The target is a MafI family immunity protein from Actinomycetes, possibly a single domain of it.

Target sequence: MDAVEYTAEIKELLEESLISTPSVAVDVRDLLVAGEFSLAFDTMCSWIYEDELPISSDFYERLVRLSEDLGSHDLITLMHELVTG

Starting nanobody, numbered sequentially along the chain: QVQLVESGGGLVQAGGSLRLSCAASGSISSRNEYGWYRQAPGKQRELVATIFGIGITSYADSVKGRFTISRDNAKNTVYLQMNSLKPEDTAVYYCRHLELEGGTSEEYWGQGTQVTVSS

This is the structural model for those sequences.
Amino acid sequence: MDAVEYTAEIKELLEESLISTPSVAVDVRDLLVAGEFSLAFDTMCSWIYEDELPISSDFYERLVRLSEDLGSHDLITLMHELVTG
Amino acid sequence: QVQLVESGGGLVQAGGSLRLSCAASGSISSRNEYGWYRQAPGKQRELVATIFGIGITSYADSVKGRFTISRDNAKNTVYLQMNSLKPEDTAVYYCRHLELEGGTSEEYWGQGTQVTVSS
Repeated sequence: MDAVEYTAEIKELLEESLISTPSVAVDVRDLLVAGEFSLAFDTMCSWIYEDELPISSDFYERLVRLSEDLGSHDLITLMHELVTG
Repeated sequence: QVQLVESGGGLVQAGGSLRLSCAASGSISSRNEYGWYRQAPGKQRELVATIFGIGITSYADSVKGRFTISRDNAKNTVYLQMNSLKPEDTAVYYCRHLELEGGTSEEYWGQGTQVTVSS
């Protein structure tokens, strides 16, 4: 997956997420612009987990796929508990 | 109100180590993030490492394996242990604290501490 693909996928996940705090969204987008895809992914996932925001099974499967490239396996495993439906 | 004071910067030879501290004062919520950022002359400020209230950490690729972020909640202090320092790590290092409350956030920055790595 290249830089354009990481940016598009993480932006899509961010928009679909229940993250509602604008500064968090700005932080993730700024990291994507800077080319820090692992940090952007980690930041987004960490706030979803810290705020205990529900996610769909499709959303979770996309996180798992990205983690194969970007890391954070332990966090992504923990996030399975947030899946609803 | 949160105030942040960075310390621990200085001049060090390449291969050396420094430990930065960011002491926070005031009332701190449990839903928070600290970040260490750095800015070299003529460059944009970049995120180096983050630590969340629940203890999750993350690092920029350029510092993975060399830098470690940690926190001491009893002292309201965040640390950046920097090992195997390189001249390209030379920058002013800033501590950032982000708190979430309701649907809003509060952002705080320290004044920065200079790190200079000589060859």

The structures and binding outcomes described here are all computed, not measured.

## Design 1: position 31

What does Arg31Lys do in the nanobody's CDR1? Predicted affinity is higher, and this design becomes the running best. Lysine keeps arginine's positive charge, along with its packing and salt bridge with the target's Asp51. Elsewhere, the binder's Leu100 loses touch with the target's Val24. These contacts do not explain the gain.

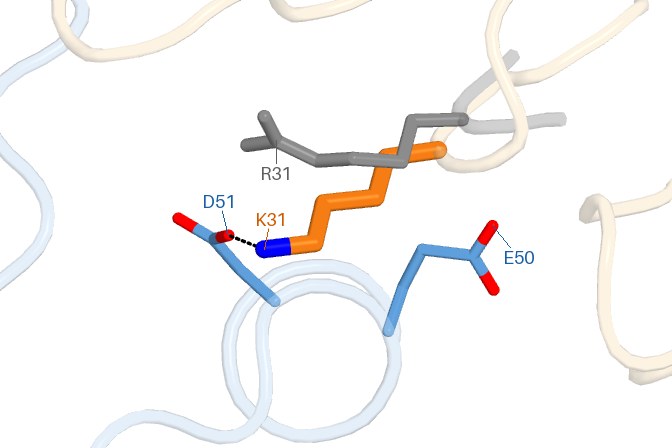
Arg31Lys beside the target's Glu50 and Asp51, with the old side chain in gray, the new one in orange and target residues in blue. Each close-up shows one of several predicted models, with close polar atoms joined by dashes; the text follows the consensus of the predictions, so the two can differ.

## Design 2: positions 52 and 56

How does Phe52Leu/Ile56Ser fare in CDR2? It is predicted to bind far worse and is dropped. In the running best, Phe52 lies against the target's Ser46, Trp47 and Glu50, and Ile56 against its Tyr49 and Leu75. The variant cannot be placed reliably on the target. Both substitutions remove nonpolar surface, a plausible cause, but their effects cannot be separated.

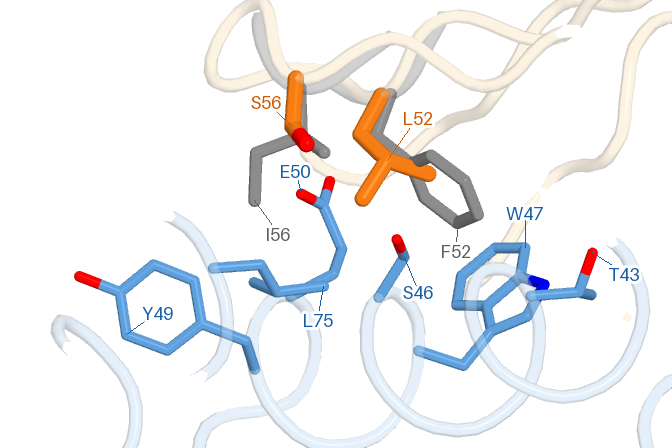
Phe52Leu/Ile56Ser laid onto the earlier design's pose, near the target's Ser46, Trp47, Tyr49, Glu50 and Leu75.

## Design 3: positions 32 and 56

What follows from Asn32Tyr/Ile56Tyr, in CDR1 and CDR2? Computed binding goes up, and both substitutions are carried forward. Residue 32 keeps its backbone hydrogen bond to the target's Glu50. Tyr56 retains the contact with the target's Leu75, trades Tyr49 for Asp42 and hydrogen-bonds to Ser72.

Elsewhere, the binder's Phe52 exchanges the target's Glu50 for Thr43. The target's Glu36 gains a hydrogen bond with the backbone of the binder's Asp61 and is no longer close to the like-charged binder Glu46. The ring at 56 may fill its site better, though either substitution could be responsible.

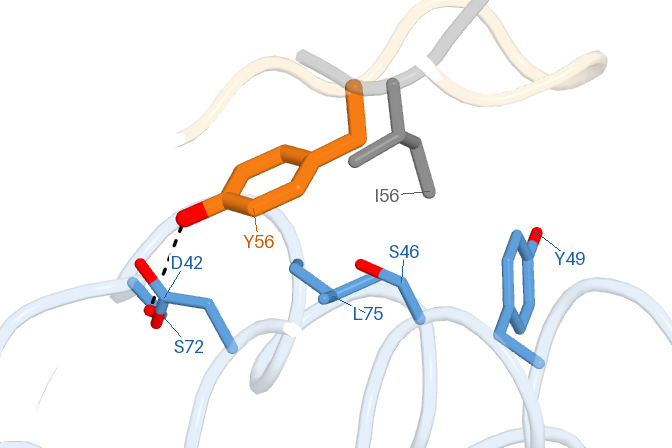
Ile56Tyr among the target's Asp42, Tyr49, Ser72 and Leu75.

## Design 4: positions 56 and 100

What is the effect of Tyr56Phe/Leu100Ala, in CDR2 and CDR3? The pair is predicted to boost binding and becomes the running best. Lacking the hydroxyl, Phe56 gives up the hydrogen bond to the target's Ser72 but still rests against Asp42 and Leu75. Ala100 keeps leucine's contacts with the target's Thr21 and Trp47 while losing Asp51.

New hydrogen bonds join the binder's Glu33 to the target's Trp47, and the binder's Lys64 to the target's Ser38. The Ser72 bond appears dispensable, and a smaller residue at 100 may let the surfaces settle together, but neither substitution is tested alone.

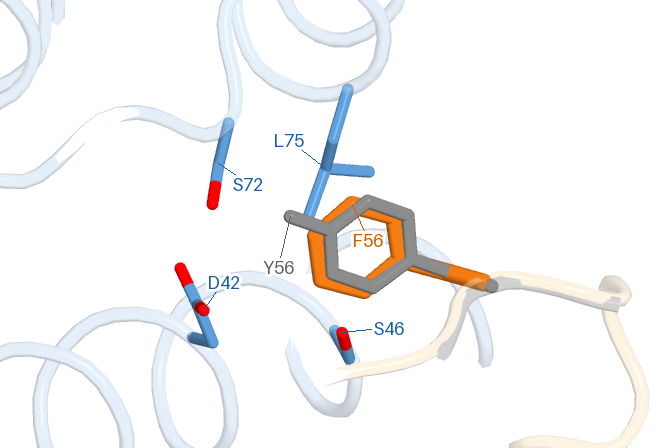
Tyr56Phe with the target's Asp42, Ser46, Ser72 and Leu75.

## Design 5: positions 98 and 101

How does CDR3 respond to Leu98Ile/Glu101Asp? Predicted affinity is lower, so the running best stands. Leu98 sits against the target's Trp47, whereas Ile98 only grazes Ser23, Asp27 and Trp47. Neither acidic residue at 101 makes a lasting contact with the target, which makes position 98 the likelier cause.

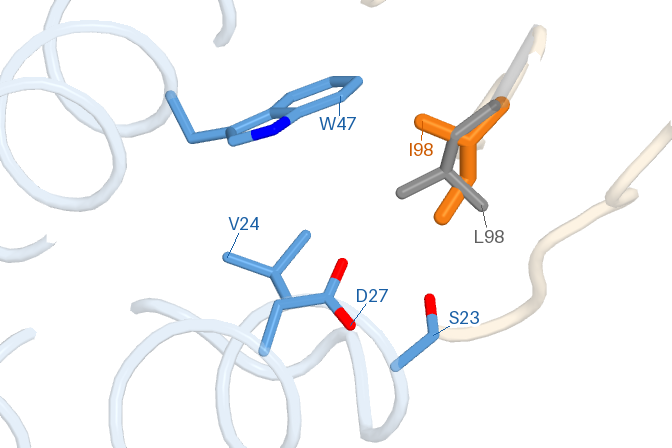
Leu98Ile near the target's Ser23, Val24, Asp27 and Trp47.

## Design 6: position 98

What does Leu98Ile do alone? It is predicted to be damaging and is not kept. Here isoleucine does lie against the target's Trp47, as leucine does, so a lost contact cannot be the whole explanation. Isoleucine branches closer to the backbone, and that shape may suit the loop or the tryptophan surface less well.

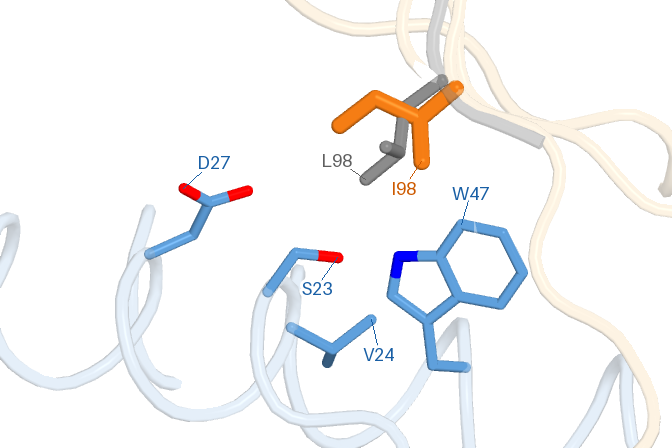
The single substitution Leu98Ile beside the target's Ser23, Asp27 and Trp47.

## Design 7: positions 56 and 104

Where does Phe56Ile/Thr104Asp, in CDR2 and CDR3, lead? Computed binding goes down, and the pair is discarded. Ile56 holds on to the target's Leu75 but loses the contact that the ring makes with Asp42. The backbone of the binder's Tyr32 also loses its hydrogen bond to the target's Glu50. Residue 104 just brushes the target's Thr21 in either form, so losing the ring is the more plausible cause.

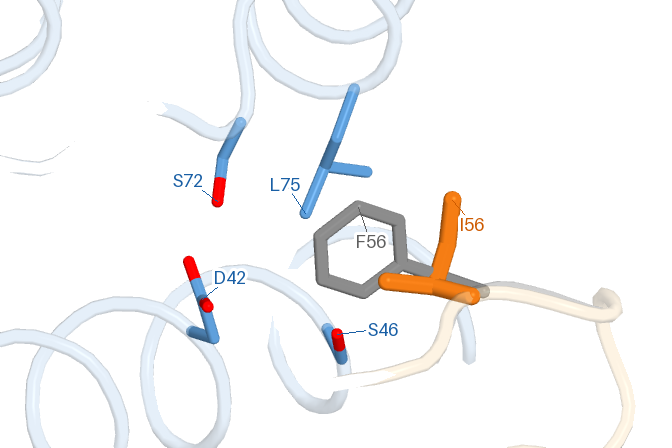
Phe56Ile with the target's Asp42, Ser46, Ser72 and Leu75.

## Design 8: position 52

What happens with Phe52Lys in CDR2? Predicted affinity is far lower, and phenylalanine stays. Its ring covers the target's Thr43, Ser46 and Trp47, along one helical stretch, whereas the lysine variant yields no trustworthy binding arrangement. Although acidic target residues lie nearby, this spot seems to need a broad nonpolar face, which a flexible, charged side chain cannot supply.

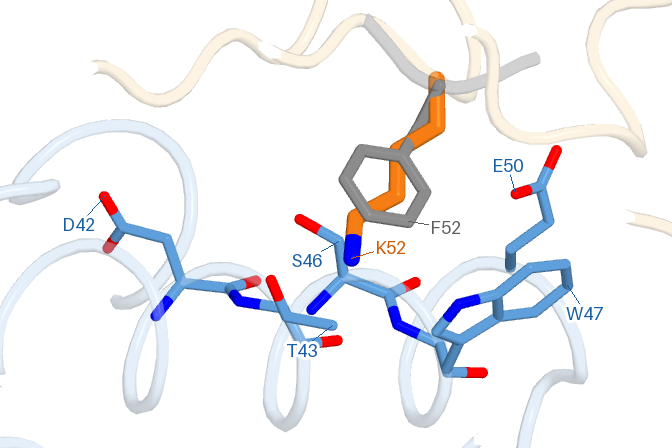
Phe52Lys laid onto the earlier design's pose, near the target's Asp42, Thr43, Ser46, Trp47 and Glu50.

## Design 9: positions 56 and 100

How does Phe56Ile/Ala100Arg compare with the running best? It is predicted to diminish binding greatly and is set aside. Ile56 again keeps only the target's Leu75. Where Ala100 touches the target's Thr21 and Trp47, arginine hydrogen-bonds to Thr21, lies along Trp47 and Asp51, and forms a salt bridge with Asp51.

Added contacts therefore do not guarantee a better prediction. The drop exceeds that of design 7, which shares Phe56Ile, suggesting that arginine's bulk or the cost of burying its charge adds a penalty.

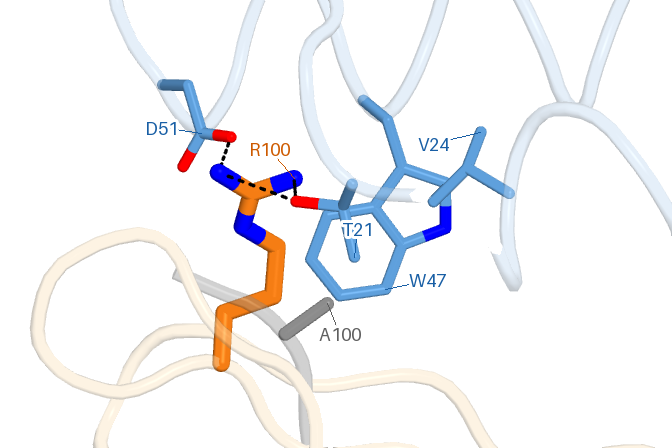
Ala100Arg among the target's Thr21, Val24, Trp47 and Asp51.

## Design 10: position 33

What comes of shortening a CDR1 side chain with Glu33Asp? The design is predicted to bind worse and is not retained. Both residues touch and hydrogen-bond to the target's Trp47, and both sit near its like-charged Asp27. The losses lie elsewhere: the hydrogen bonds from the binder's Ile54 backbone to the target's Glu50, and from the binder's Lys64 to the target's Ser38. Perhaps the shorter side chain reaches Trp47 only by shifting the nanobody.

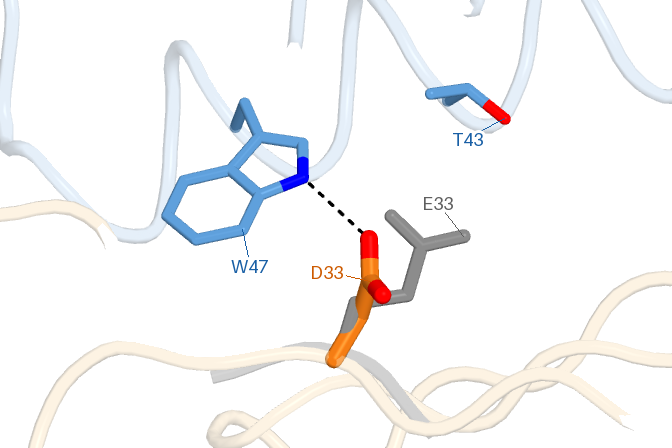
Glu33Asp beside the target's Thr43 and Trp47.

## Design 11: positions 103 and 104

Does Gly103Ala/Thr104Asp in CDR3 make a difference? It is predicted to be tolerated, with about the same binding, and the running best is unchanged. Before and after, residue 103 only skims the target's Ser20, Thr21 and Pro22, and residue 104 skims Thr21. The backbone of the binder's Gly102 gains hydrogen bonds to the target's Ser20 and Thr21, without evident benefit. This tolerance strengthens the suspicion that Phe56Ile causes the predicted loss in design 7.

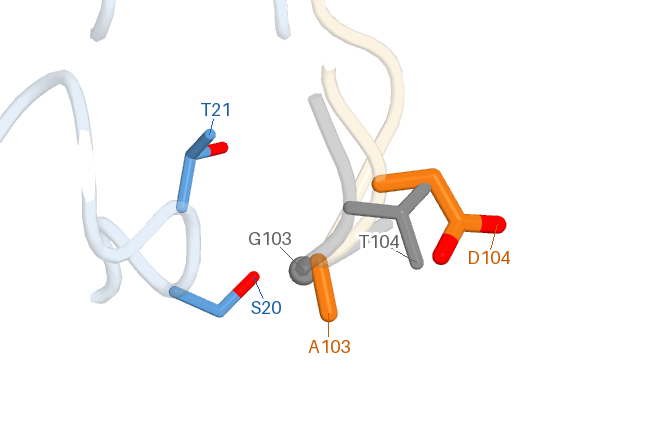
Gly103Ala/Thr104Asp next to the target's Ser20 and Thr21.

## Design 12: positions 54 and 56

What does Ile54Phe/Phe56Tyr bring to CDR2? Computed binding stays about level, and neither substitution is adopted. Phe54 keeps isoleucine's contacts with the target's Tyr49 and Glu50, including the backbone hydrogen bond to Glu50, and also reaches Ser46 and Leu75. Tyr56 keeps the target's Leu75 but loses Asp42.

The binder's Phe52 also parts from the target's Thr43, and hydrogen bonds disappear from binder Glu33 to target Trp47 and from binder Asp61 to target Glu36. The gains and losses may cancel.

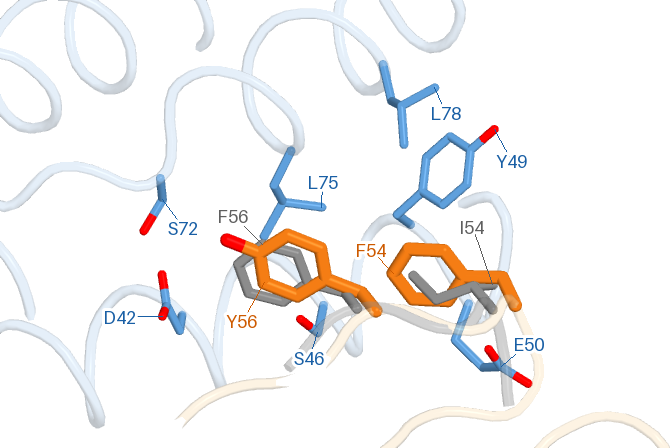
Ile54Phe/Phe56Tyr among the target's Asp42, Ser46, Tyr49, Glu50 and Leu75.

## Design 13: positions 32 and 52

How do the larger rings of Tyr32Trp/Phe52Trp fare in CDR1 and CDR2? Predicted affinity is lower, and the pair is left behind. Trp32 keeps the backbone hydrogen bond to the target's Glu50 and adds packing with Trp47, Glu50 and Asp51. Trp52 adds the target's Glu50 to phenylalanine's contacts, and the binder's Lys31 gains a hydrogen bond to that residue's backbone.

However, the binder's Glu33 loses both its packing and its hydrogen bond with the target's Trp47. One or both new rings may crowd it out.

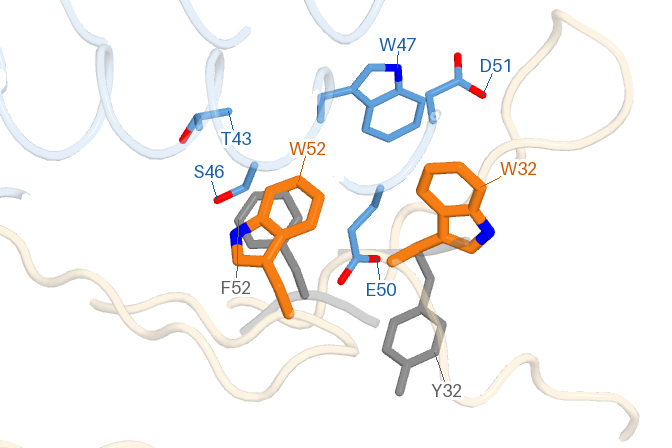
Tyr32Trp/Phe52Trp around the target's Thr43, Ser46, Trp47, Glu50 and Asp51.

## Design 14: position 105

What results from Ser105Asn in CDR3? The substitution is predicted to diminish binding, so serine remains. Asparagine preserves the hydrogen bond to the target's Ser23 and adds contact with Thr21. The binder's Lys31 and Tyr32 gain contacts with the target's Trp47, Glu50 and Asp51.

Meanwhile, binder Phe52 loses target Thr43, binder Ile54 loses its packing with target Glu50, and binder Lys64 loses its bond to target Ser38. The larger side chain may tilt the nanobody at the expense of CDR2.

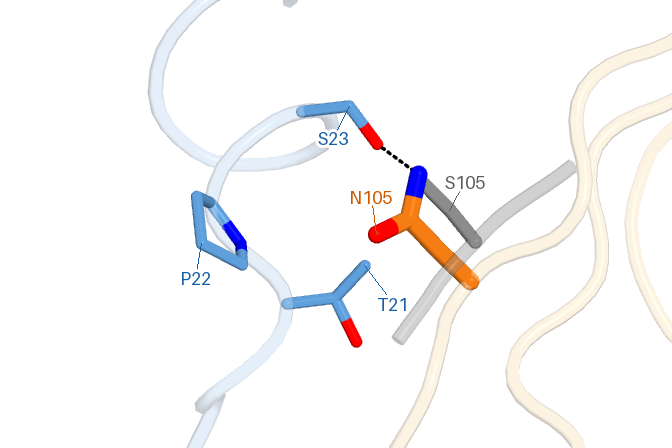
Ser105Asn beside the target's Thr21, Pro22 and Ser23.

## Design 15: positions 59 and 103

What does Tyr59Phe/Gly103Phe do in CDR2 and CDR3? Predicted affinity is essentially unchanged, and the running best holds. Residue 59 has only glancing contact with the target's Leu39, with or without its hydroxyl. Phe103 settles against the target's Ser20, which glycine only skims, and the binder's Gly102 backbone hydrogen-bonds to the target's Ser20 and Thr21. This polar target loop seems to offer a ring little reward.

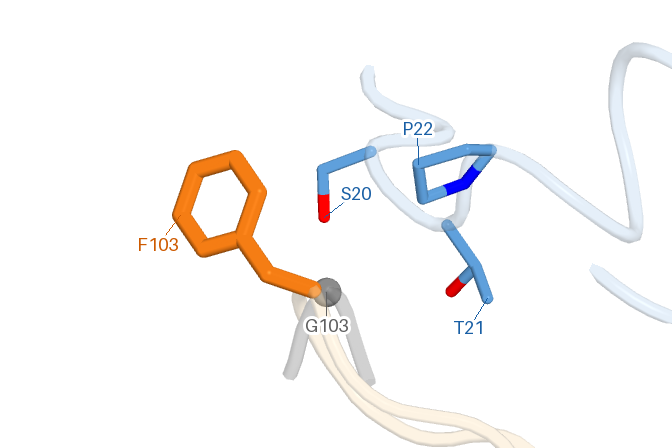
Gly103Phe near the target's Ser20, Thr21 and Pro22.

## Design 16: positions 59 and 103

What about Tyr59Ile/Gly103Tyr at the same sites? The pair is predicted to be neutral and is not carried forward. Ile59, like tyrosine, scarcely meets the target's Leu39. Tyr103 rests on the target's Ser20, and the binder's Gly102 again bonds to Ser20 and Thr21. Hydrogen bonds from the binder's Asp61 and Lys64 to the target's Glu36 and Ser38 are lost, so these framework contacts may be minor or offset by the gains.

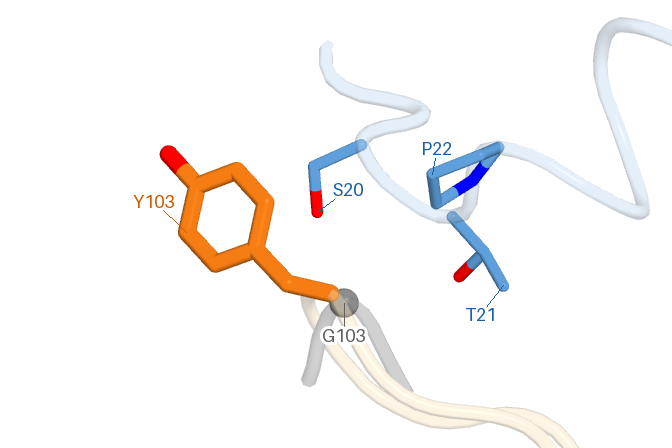
Gly103Tyr near the target's Ser20, Thr21 and Pro22.

## Design 17: position 103

How does Gly103Asn behave alone? Computed binding hardly moves, and glycine is kept. Asparagine leans on the target's Ser20, and the binder's Gly102 makes the same backbone bonds as in designs 15 and 16. Small, aromatic and polar residues at 103 all give similar predictions, suggesting a forgiving edge of the interface.

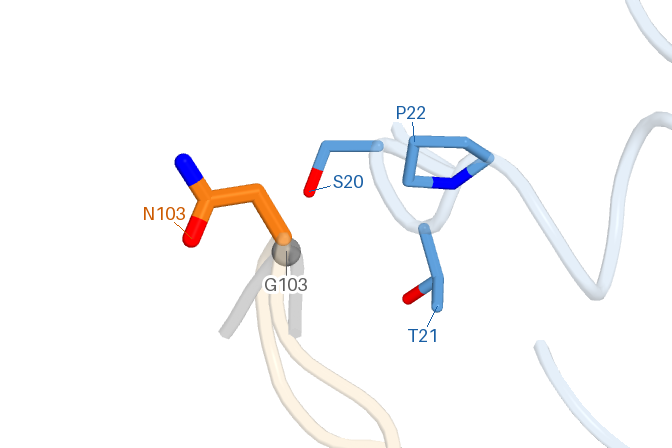
Gly103Asn near the target's Ser20, Thr21 and Pro22.

## Design 18: position 53

What does Gly53Ala change in CDR2? It is predicted to be tolerated, with no clear gain, and is not adopted. The hydrogen bond to the target's Glu50 survives, as it comes from the backbone and needs no particular side chain. The binder's Glu33 loses its hydrogen bond to the target's Trp47, apparently at little cost.

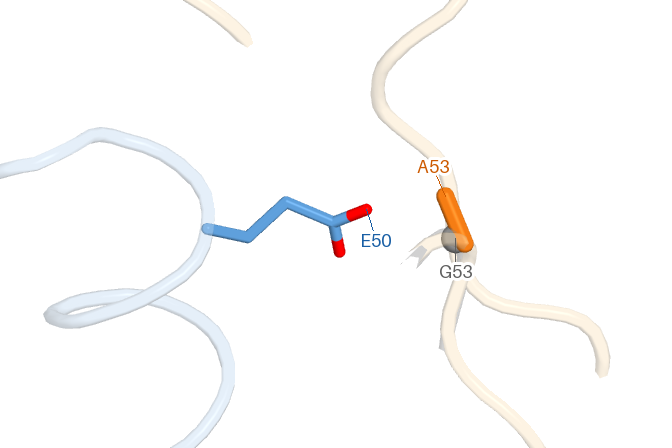
Gly53Ala beside the target's Glu50.

## The overall best

Design 4 is the overall best, carrying Arg31Lys/Asn32Tyr/Ile56Phe/Leu100Ala relative to the start. It is predicted to bind far better than the starting nanobody, with a confidently modelled interface.

Final sequence: QVQLVESGGGLVQAGGSLRLSCAASGSISSKYEYGWYRQAPGKQRELVATIFGIGFTSYADSVKGRFTISRDNAKNTVYLQMNSLKPEDTAVYYCRHLEAEGGTSEEYWGQGTQVTVSS

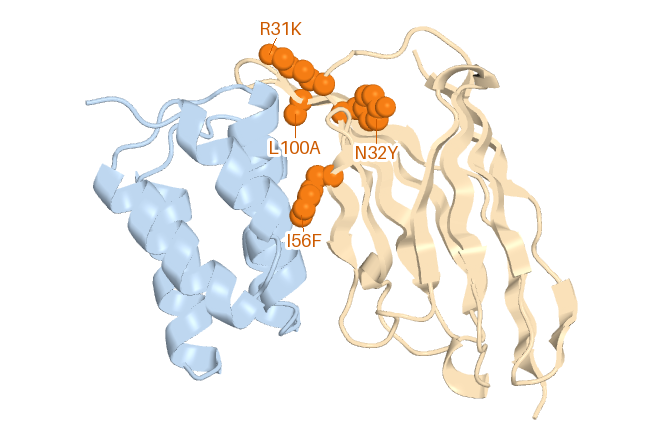
The whole final complex, with the target in pale blue, the binder in pale orange and side chains that differ from the start as orange spheres.

## What this target wants from a binder

The predictions favor a close fit around the target's Trp47, supplied by the binder's Phe52, Leu98, Ala100 and Glu33. They favor phenylalanine at 52, leucine over isoleucine at 98, and glutamate over aspartate at 33. A small residue at 100 and an aromatic ring at 56, against the target's Asp42 and Leu75, also appear preferred, though that evidence comes from paired substitutions.

Polar contacts surround this center. Lysine is favored over arginine at 31, opposite the target's Asp51, and serine over asparagine at 105, opposite its Ser23. The backbone at binder positions 32, 53 and 54 bonds to the target's Glu50. Binder Arg96 pairs with target Asp27, binder Ser58 bonds to target Asp42, and framework Leu47 covers target Leu31 and Leu39, but these three binder residues are never varied.

Binder positions 53, 59, 103 and 104 appear to accept the substitutions tried, without predicted gain. The predictions argue against lysine at 52, against stripping nonpolar surface from 52 and 56 together, and against adding bulk around the target's Trp47 merely to make more contacts.